Side chain swaps in a minibinder against a DUF1795 protein

The target is a DUF1795 domain-containing protein from the Telluria group.

Target sequence: MNEPMSERAMYHANHATFELPAQLKDKTMHMFTLRDDGPSEFNVVVSHADVKPEEQLDKFGERLTKELTRALPRFQLKAMTERLVDGAPALELAYSWRNEAGFMHQRQVITLVQGSKPGTIEAMLMAATCLREFSDEWNAAFDAIVDSIRLRRPLPKAQDGPPAAPSPALPTIFALSEPRKTLHVFADRHEAGSKLSARDVNQDHWEFYDAEGTRLQANVSRTNAGLSLLRPSGTVTLERKAEPPGPALAERLHLAQYIQASSSSVPFYSLTEVRAHLDQVAER

Starting binder: SPEDLELRFIPIAIRVLSYFTFSSPGKDPDKQREWAEIKGLFKEALQNNDLEMLEEALERLDALF

The two are predicted to dock like this:
């Protein structure tokens, strides 16, 4: 096709800038190690991946975490944190895994950028790896590297969907079980998905809501019945739909007699606090 | 999908890179030769975006240790 060969995109390498035909795929990875040869104690790898059409950072992070869980032996997610990279939204994953030679501990930062081809979006991934848990020195080194990032092609601040609601700011997830007469309060979507298994959702009919009390779609893996012996069963993902799949929490909260907070960091510990919060959201 | 294939590729590349970064074949000439062959296979897997080649490189590295 002559039209694709005539399209060009500027490519910025470390020592030079040049134009490439748009159909050429960038397979570069940047690897930085302490030693030229032999075992190292620390490395940094910068890579990139294509983002699906209209995929947001949280969905990309979920897809990446799913693939890490599938592919890395003895994978343990230690933390998933929202942060900023050069003022742009980013996710940081902290995790461990092992190969036949030993344990790996990783901190990985993900942010979305404009792709090298016009009109595309890519994820930039930066991962640091240590053979042991990160020391204070290596944590400081990685923090300094991340703080120094300047994005050459940041995403524009366009608001393609509805504007972020003025400060729901709260990543809080509510889960209501009518059979158990219980409201669970989770700090965020990740905690909710990790602490309630697919079996729990099916047995106790958990209904999930965002911080504004809007019903979320819960998606439960078909392999949750233990068909995947290599994967943890019980994975639940939560999705906000333009048409909520059910009534708001404000209409259903009266079914709860008990409240359980998943951690000390949640903002609600009583049904009275939740009711007051939902009343405030409704007055907005 | 190409995006899903790429995302499946990345963790396996991480596994391969972790061997090359944090381990060595030692002084055994047979292991040194295998290590070098696997490096060549890995480079080819990246150049061709070939997941099957990448998985072969990984299997041979796992077997080396």
């Amino acid at each position: 096709m002559n039209e694709p060969m005539s399209e060009r995109a500027m490519y910025h390498a470390n020592h030079a800038t040049f134009e490439l035909p748009a159909q050429l795929k960038d397979k570069t990875m940047h690897m930085f190690t302490l030693r030229d040869d032999g075992p190292s104690e620390f490395n940094v790898v910068v890579s990139h991946a294509d983002v699906k059409p209209e995929e947001q950072l949280d969905k990309f992070g979920e897809r990446l975490t799913k693939e890490l869980t599938r592919a890395l032996p003895r994978f343990q997610l230690k933390a998933m944190t929202e942060r900023l990279v050069d003022g742009a939204p980013a996710l940081e994953l902290a995790y461990s895994w092992r190969n036949e030679a030993g344990f790996m501990h990783q901190r990985q930062v993900i942010t979305l950028v404009q792709g090298s081809k016009p009109g595309t979006i890519e994820a930039m991934l930066m991962a640091a790896t240590c053979l042991r848990e990160f020391s204070d020195e290596w944590n400081a080194a990685f923090d300094a590297i991340v703080d120094s990032i300047r994005l050459r092609r940041p995403l524009p601040k366009a608001q393609d969907g509805p504007p972020a609601a003025p400060s729901p700011a709260l990543p809080t997830i509510f889960a209501l079980s009518e059979p158990r007469k219980t409201l669970h309060v989770f700090a965020d979507r990740h905690e909710a998905g990790s602490k309630l298994s697919a079996r729990d959702v099916n047995q106790d009919h958990w209904e999930f809501y965002d911080a504004e009390g809007t019903r979320l779609q819960a998606n439960v893996s078909r392999t949750n019945a233990g068909l995947s012996l290599l994967r943890p069963s019980g994975t639940v993902t939560l999705e906000r739909k333009a048409e909520p799949p059910g009534p708001a929490l404000a209409e259903r909260l009266h079914l709860a007699q008990y409240i359980q907070a998943s951690s000390s960091s949640v903002p609600f510990y009583s049904l009275t606090e939740v009711r007051a919060h939902l009343d405030q959201v409704a007055e907005r | 999908s190409p995006e899903d294939l790429e995302l499946r590729f990345i963790p396996i590349a991480i596994r391969v890179l972790s061997y090359f970064t944090f381990s060595s074949p030692g002084k055994d000439p047979d292991k040194q030769r295998e290590w070098a062959e696997i490096k060549g296979l890995f480079k080819e897997a990246l150049q061709n975006n070939d997941l099957e080649m990448l998985e072969e490189a990984l299997e041979r590295l796992d077997a080396l240790f």

All structures and outcomes here are computed predictions, and none has been checked by experiment.

Q: What happens when binder leucine 7, in the first helix, changes to methionine?

A: Computed binding goes up, and this design becomes the running best. Met7 lies against the same target residues as leucine: Phe60, Arg63, Leu64 and Glu67. Its longer, flexible chain may settle the helix better, since binder Ile10, Pro11 and Ile14 pick up target Leu64, Leu72 and Trp97, respectively, although some outlying contacts drop away.

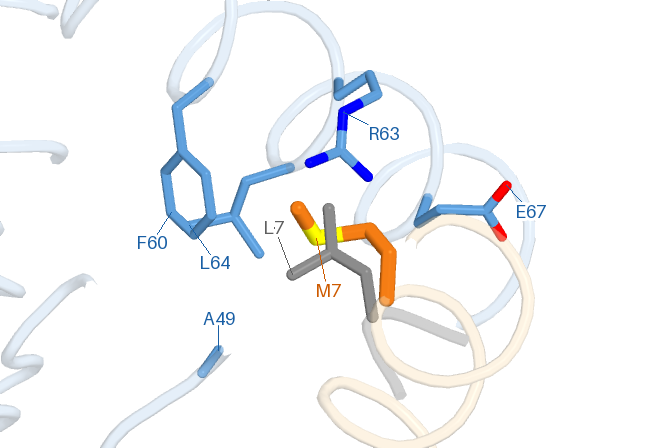
Leucine 7 (gray) to methionine (orange), with target Phe60, Arg63, Leu64 and Glu67 in blue. Dashes in these pictures mark polar contacts in a single prediction; the discussion ignores those that don't recur across predictions.

Q: How about serine 1 to aspartate, at the binder's N-terminus?

A: The design ranks worse, so serine stays. Ser1 only grazes target Lys52, and Asp1 finds no lasting partner despite its complementary charge. A hydrogen bond from binder Asn49 to target Lys27 also disappears, but the local contacts do not explain the decline.

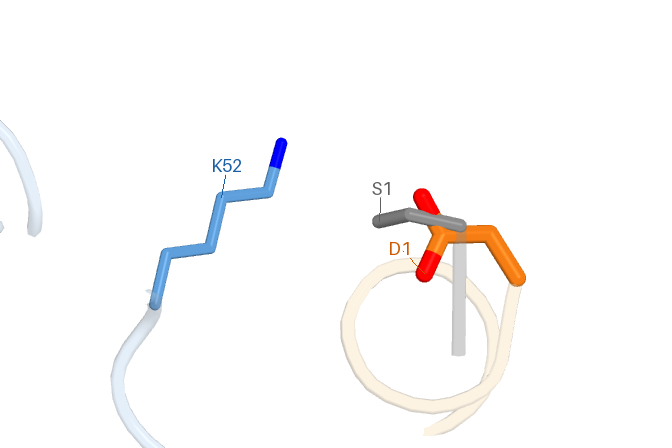
Serine 1 to aspartate, with target Lys52.

Q: What does proline 11 to isoleucine do in the middle of the first helix?

A: It is predicted to boost binding and joins Met7 in the running best. Ile11 keeps proline's contacts with target Glu67, Leu68 and Leu72 but loses Ala71. Packing shifts elsewhere, and binder Arg8 gains a salt bridge to Glu67. Isoleucine plausibly suits the two leucines while restoring the backbone hydrogen bond that proline denies a helix.

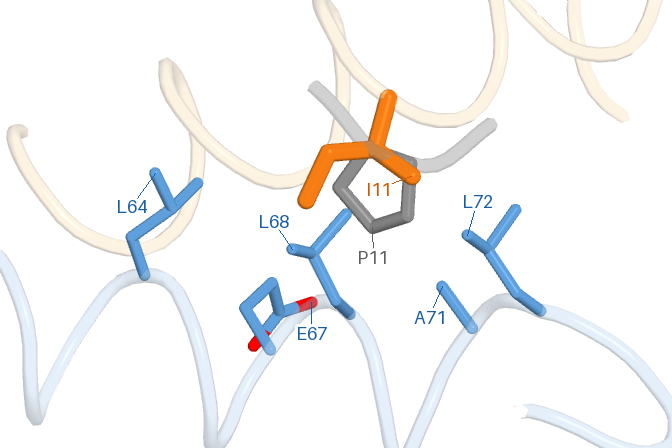
Proline 11 to isoleucine, with target Glu67, Leu68, Ala71 and Leu72.

Q: In the loop after that helix, how does serine 23 to histidine fare?

A: Predicted affinity is about the same, and the swap is not kept. Serine brushes target Pro39 and Ala101, whereas the larger histidine rests on Ala101 and Met104. Extra contact alone is evidently not enough here.

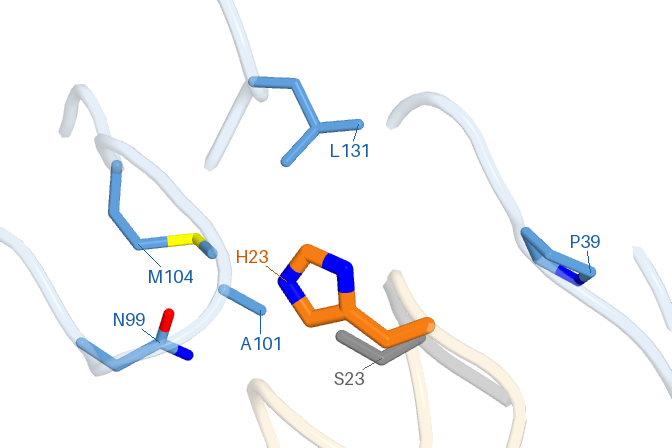
Serine 23 to histidine, with target Pro39, Ala101 and Met104.

Q: What comes of changing arginine 8 to leucine in the first helix?

A: Computed binding holds steady, and the running best keeps Arg8. Leucine gives up the salt bridge to target Glu67 and only skims that residue and Ala71. This suggests that the bridge is not the main benefit of Ile11.

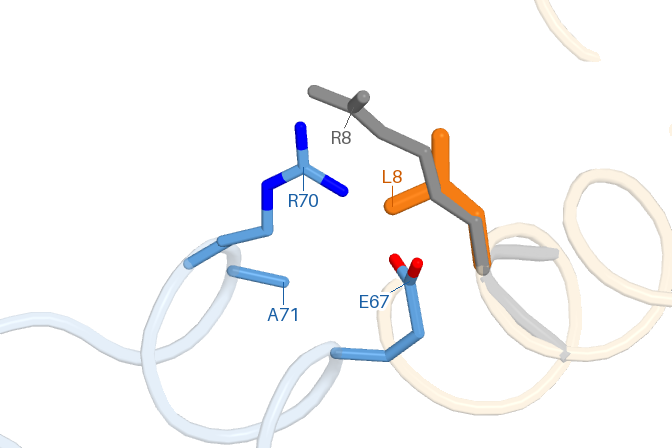
Arginine 8 to leucine, with target Glu67, Arg70 and Ala71.

Q: And phenylalanine 65 to tyrosine, at the binder's C-terminus?

A: This design ranks level with the running best and is set aside. Both rings lean on target Glu100 and Ala101, and the added hydroxyl finds no new partner there.

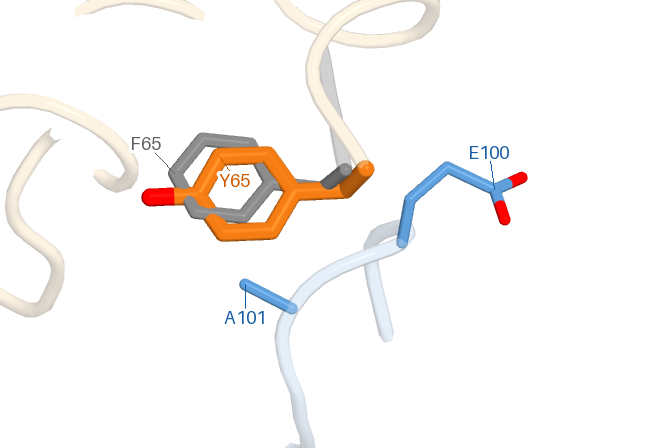
Phenylalanine 65 to tyrosine, with target Glu100 and Ala101.

Q: What about phenylalanine 65 to methionine?

A: The two are comparable by the score, so Phe65 remains. Methionine makes only glancing contact with target Glu100 and Ala101, while binder Ile14 picks up target Val45. An aromatic ring at this end seems dispensable.

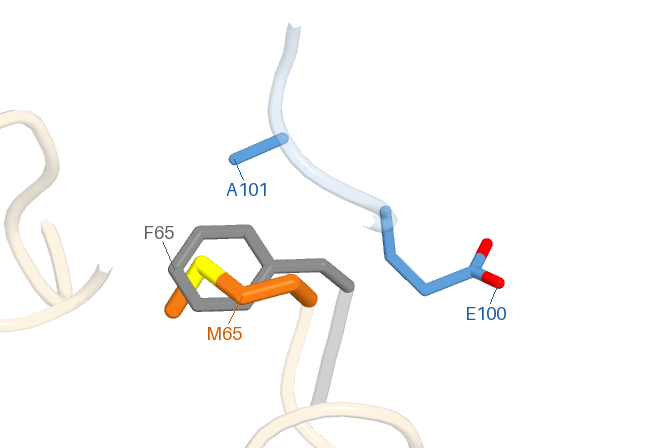
Phenylalanine 65 to methionine, with target Glu100 and Ala101.

Q: Back in the first helix, what follows from serine 18 to phenylalanine?

A: Predicted affinity is far lower, and the swap is dropped. Serine sits against target Trp97 and Met104, and the ring reaches Met31, Val45 and Thr129 as well. However, binder Thr21 loses its hydrogen bond and packing with target Asn43, and binder Phe22 loses target Glu41. The rigid ring probably crowds the site and unseats the next turn of the helix.

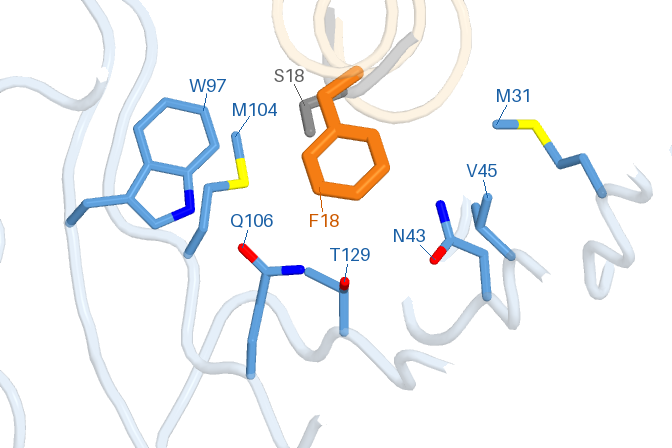
Serine 18 to phenylalanine, with target Met31, Val45, Trp97, Met104 and Thr129.

Q: How does serine 24 to threonine, in the loop after the first helix, turn out?

A: Computed binding hardly moves, and serine is retained. Ser24 rests against target Pro39, while the branched threonine has no consistent contact, so that interaction appears to matter little.

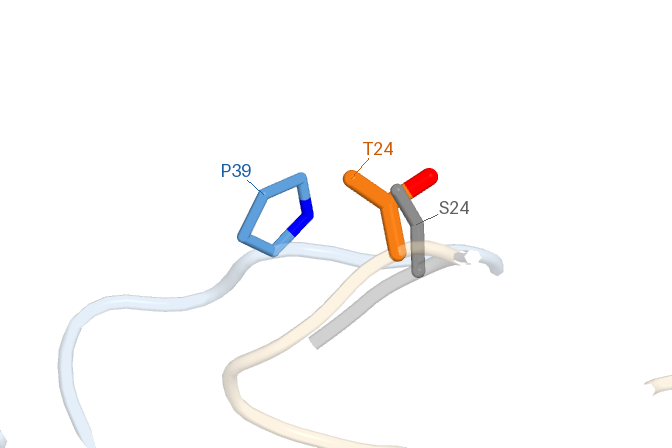
Serine 24 to threonine, with target Pro39.

Q: What is the effect of glutamate 6 to tryptophan, early in the first helix?

A: The design ranks about the same and is not carried forward. Glu6 touches target Ala49 and Asp50 and hydrogen bonds to the Asp50 backbone, at the price of two negative charges lying close together. Tryptophan touches target Lys27 and Ala49 and bonds to the His48 backbone, while binder Glu3 loses its backbone hydrogen bond to target Arg63. Relieved repulsion and lost contacts may cancel.

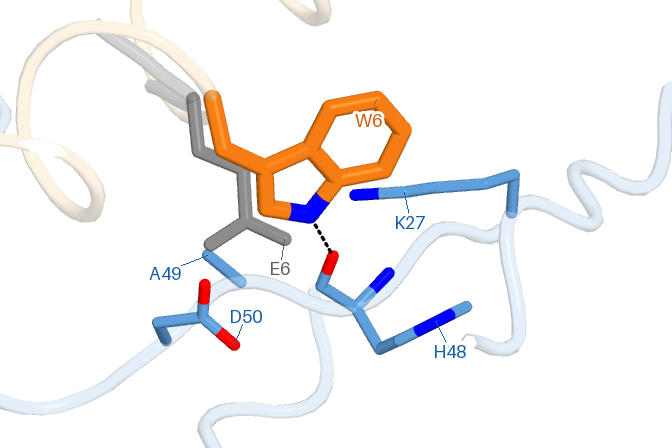
Glutamate 6 to tryptophan, with target Lys27, His48, Ala49 and Asp50.

Q: Returning to binder position 18, what about serine 18 to leucine?

A: Predicted affinity is essentially unchanged, so Ser18 stays. Leucine keeps target Trp97 and Met104 and adds Thr129. The salt bridge from binder Arg8 goes, but binder Thr21 holds on to target Asn43. The site apparently has room for more than serine, which points to phenylalanine's particular size and shape as its problem.

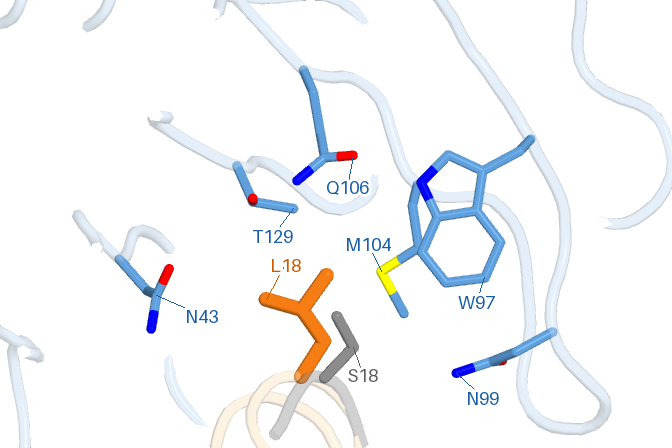
Serine 18 to leucine, with target Asn43, Trp97, Met104 and Thr129.

Q: What does isoleucine 11 to alanine do in the same helix?

A: It is predicted to diminish binding sharply, and isoleucine is kept. Ile11 spans target Glu67, Leu68 and Leu72, whereas alanine reaches only Leu68. Alanine is an excellent helix former, so a regular backbone seems insufficient: this position probably needs nonpolar bulk to cover the target's leucines.

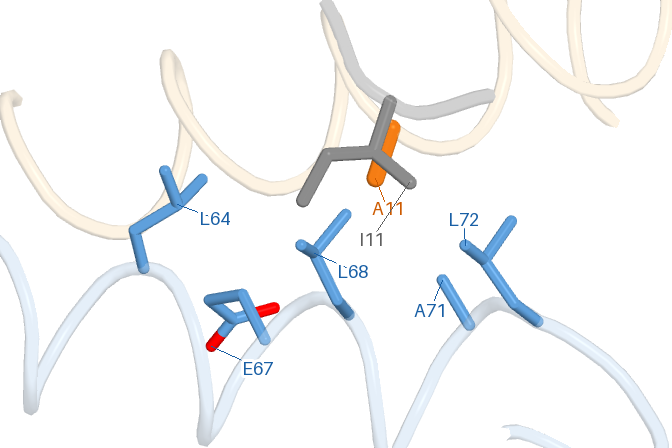
Isoleucine 11 to alanine, with target Glu67, Leu68 and Leu72.

Q: One residue earlier, how does isoleucine 10 to leucine compare?

A: It roughly ties with the running best and is left out. Moving the branch point trades target Ala49 for Met29 and Ser47. Binder Ser18, Thr21 and Phe22 also shed contacts, including the hydrogen bond to target Asn43, so losing that bond is unlikely by itself to explain the Phe18 result.

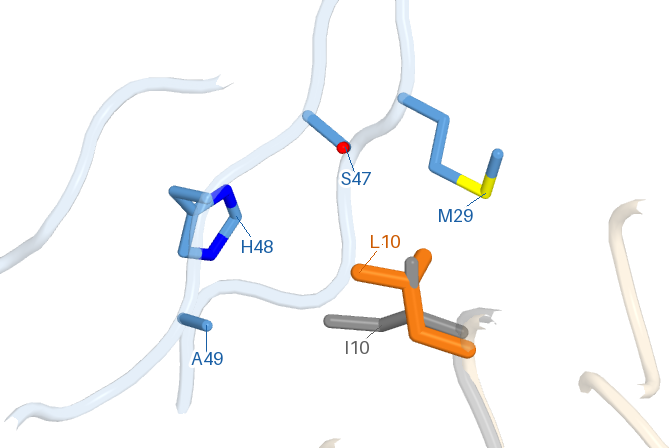
Isoleucine 10 to leucine, with target Met29, Ser47 and Ala49.

Q: Further along the helix, what happens with leucine 17 to phenylalanine?

A: This design is superior by the score and becomes the running best. Leucine meets only target Met31, while the ring also covers Asn43 and Val45. Binder Ile14 gains target Val45, Ile10 moves from target Ala49 to Ser47, and Ser18 loses target Met104. The target's strands seem to offer a surface that suits a flat ring from position 17, though not from 18.

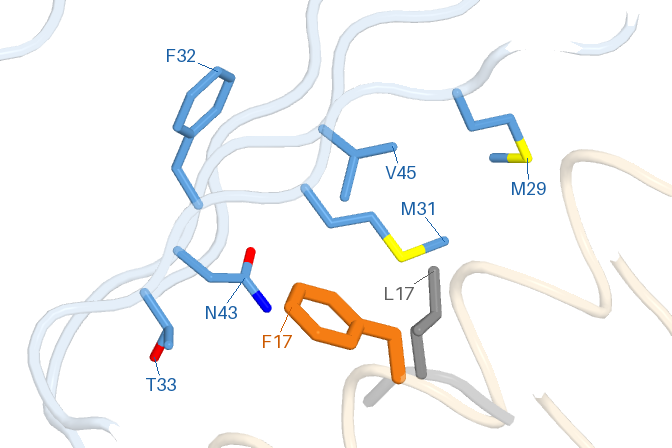
Leucine 17 to phenylalanine, with target Met31, Asn43 and Val45.

The best design overall combines leucine 7 to methionine, proline 11 to isoleucine and leucine 17 to phenylalanine. It ranks far better than the start, and its interface is modelled with confidence.

Final binder: SPEDLEMRFIIIAIRVFSYFTFSSPGKDPDKQREWAEIKGLFKEALQNNDLEMLEEALERLDALF

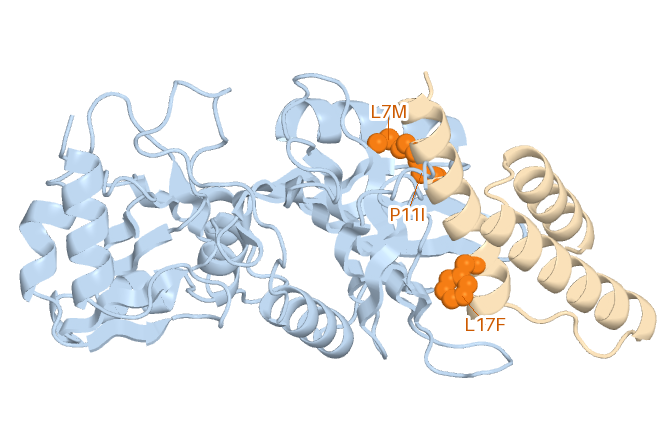
The final complex, with the target pale blue, the binder pale orange and the side chains of Met7, Ile11 and Phe17 as orange spheres.

For this target, the predictions favor a helix with well-fitted nonpolar side chains: flexible methionine at binder position 7 against target Phe60 and Leu64, a bulky aliphatic residue at 11 against Leu68 and Leu72, and an aromatic ring at 17 over Met31, Asn43 and Val45. Position 18, beside target Trp97, accepts serine or leucine.

Other modelled contacts look important but are untested by swaps. Binder Asp4 pairs with target Lys52 and Arg63. Binder Arg15, Tyr19 and Thr21 hydrogen bond to the target backbone at Ala71, Glu100 and Ser40, respectively, and binder Phe22 nestles among target Phe42, Met104 and Leu131.

The swaps tried at binder positions 6, 8, 10, 23, 24 and 65 make little computed difference. The predictions argue against aspartate at 1, and strongly against shrinking 11 to alanine or placing phenylalanine at 18.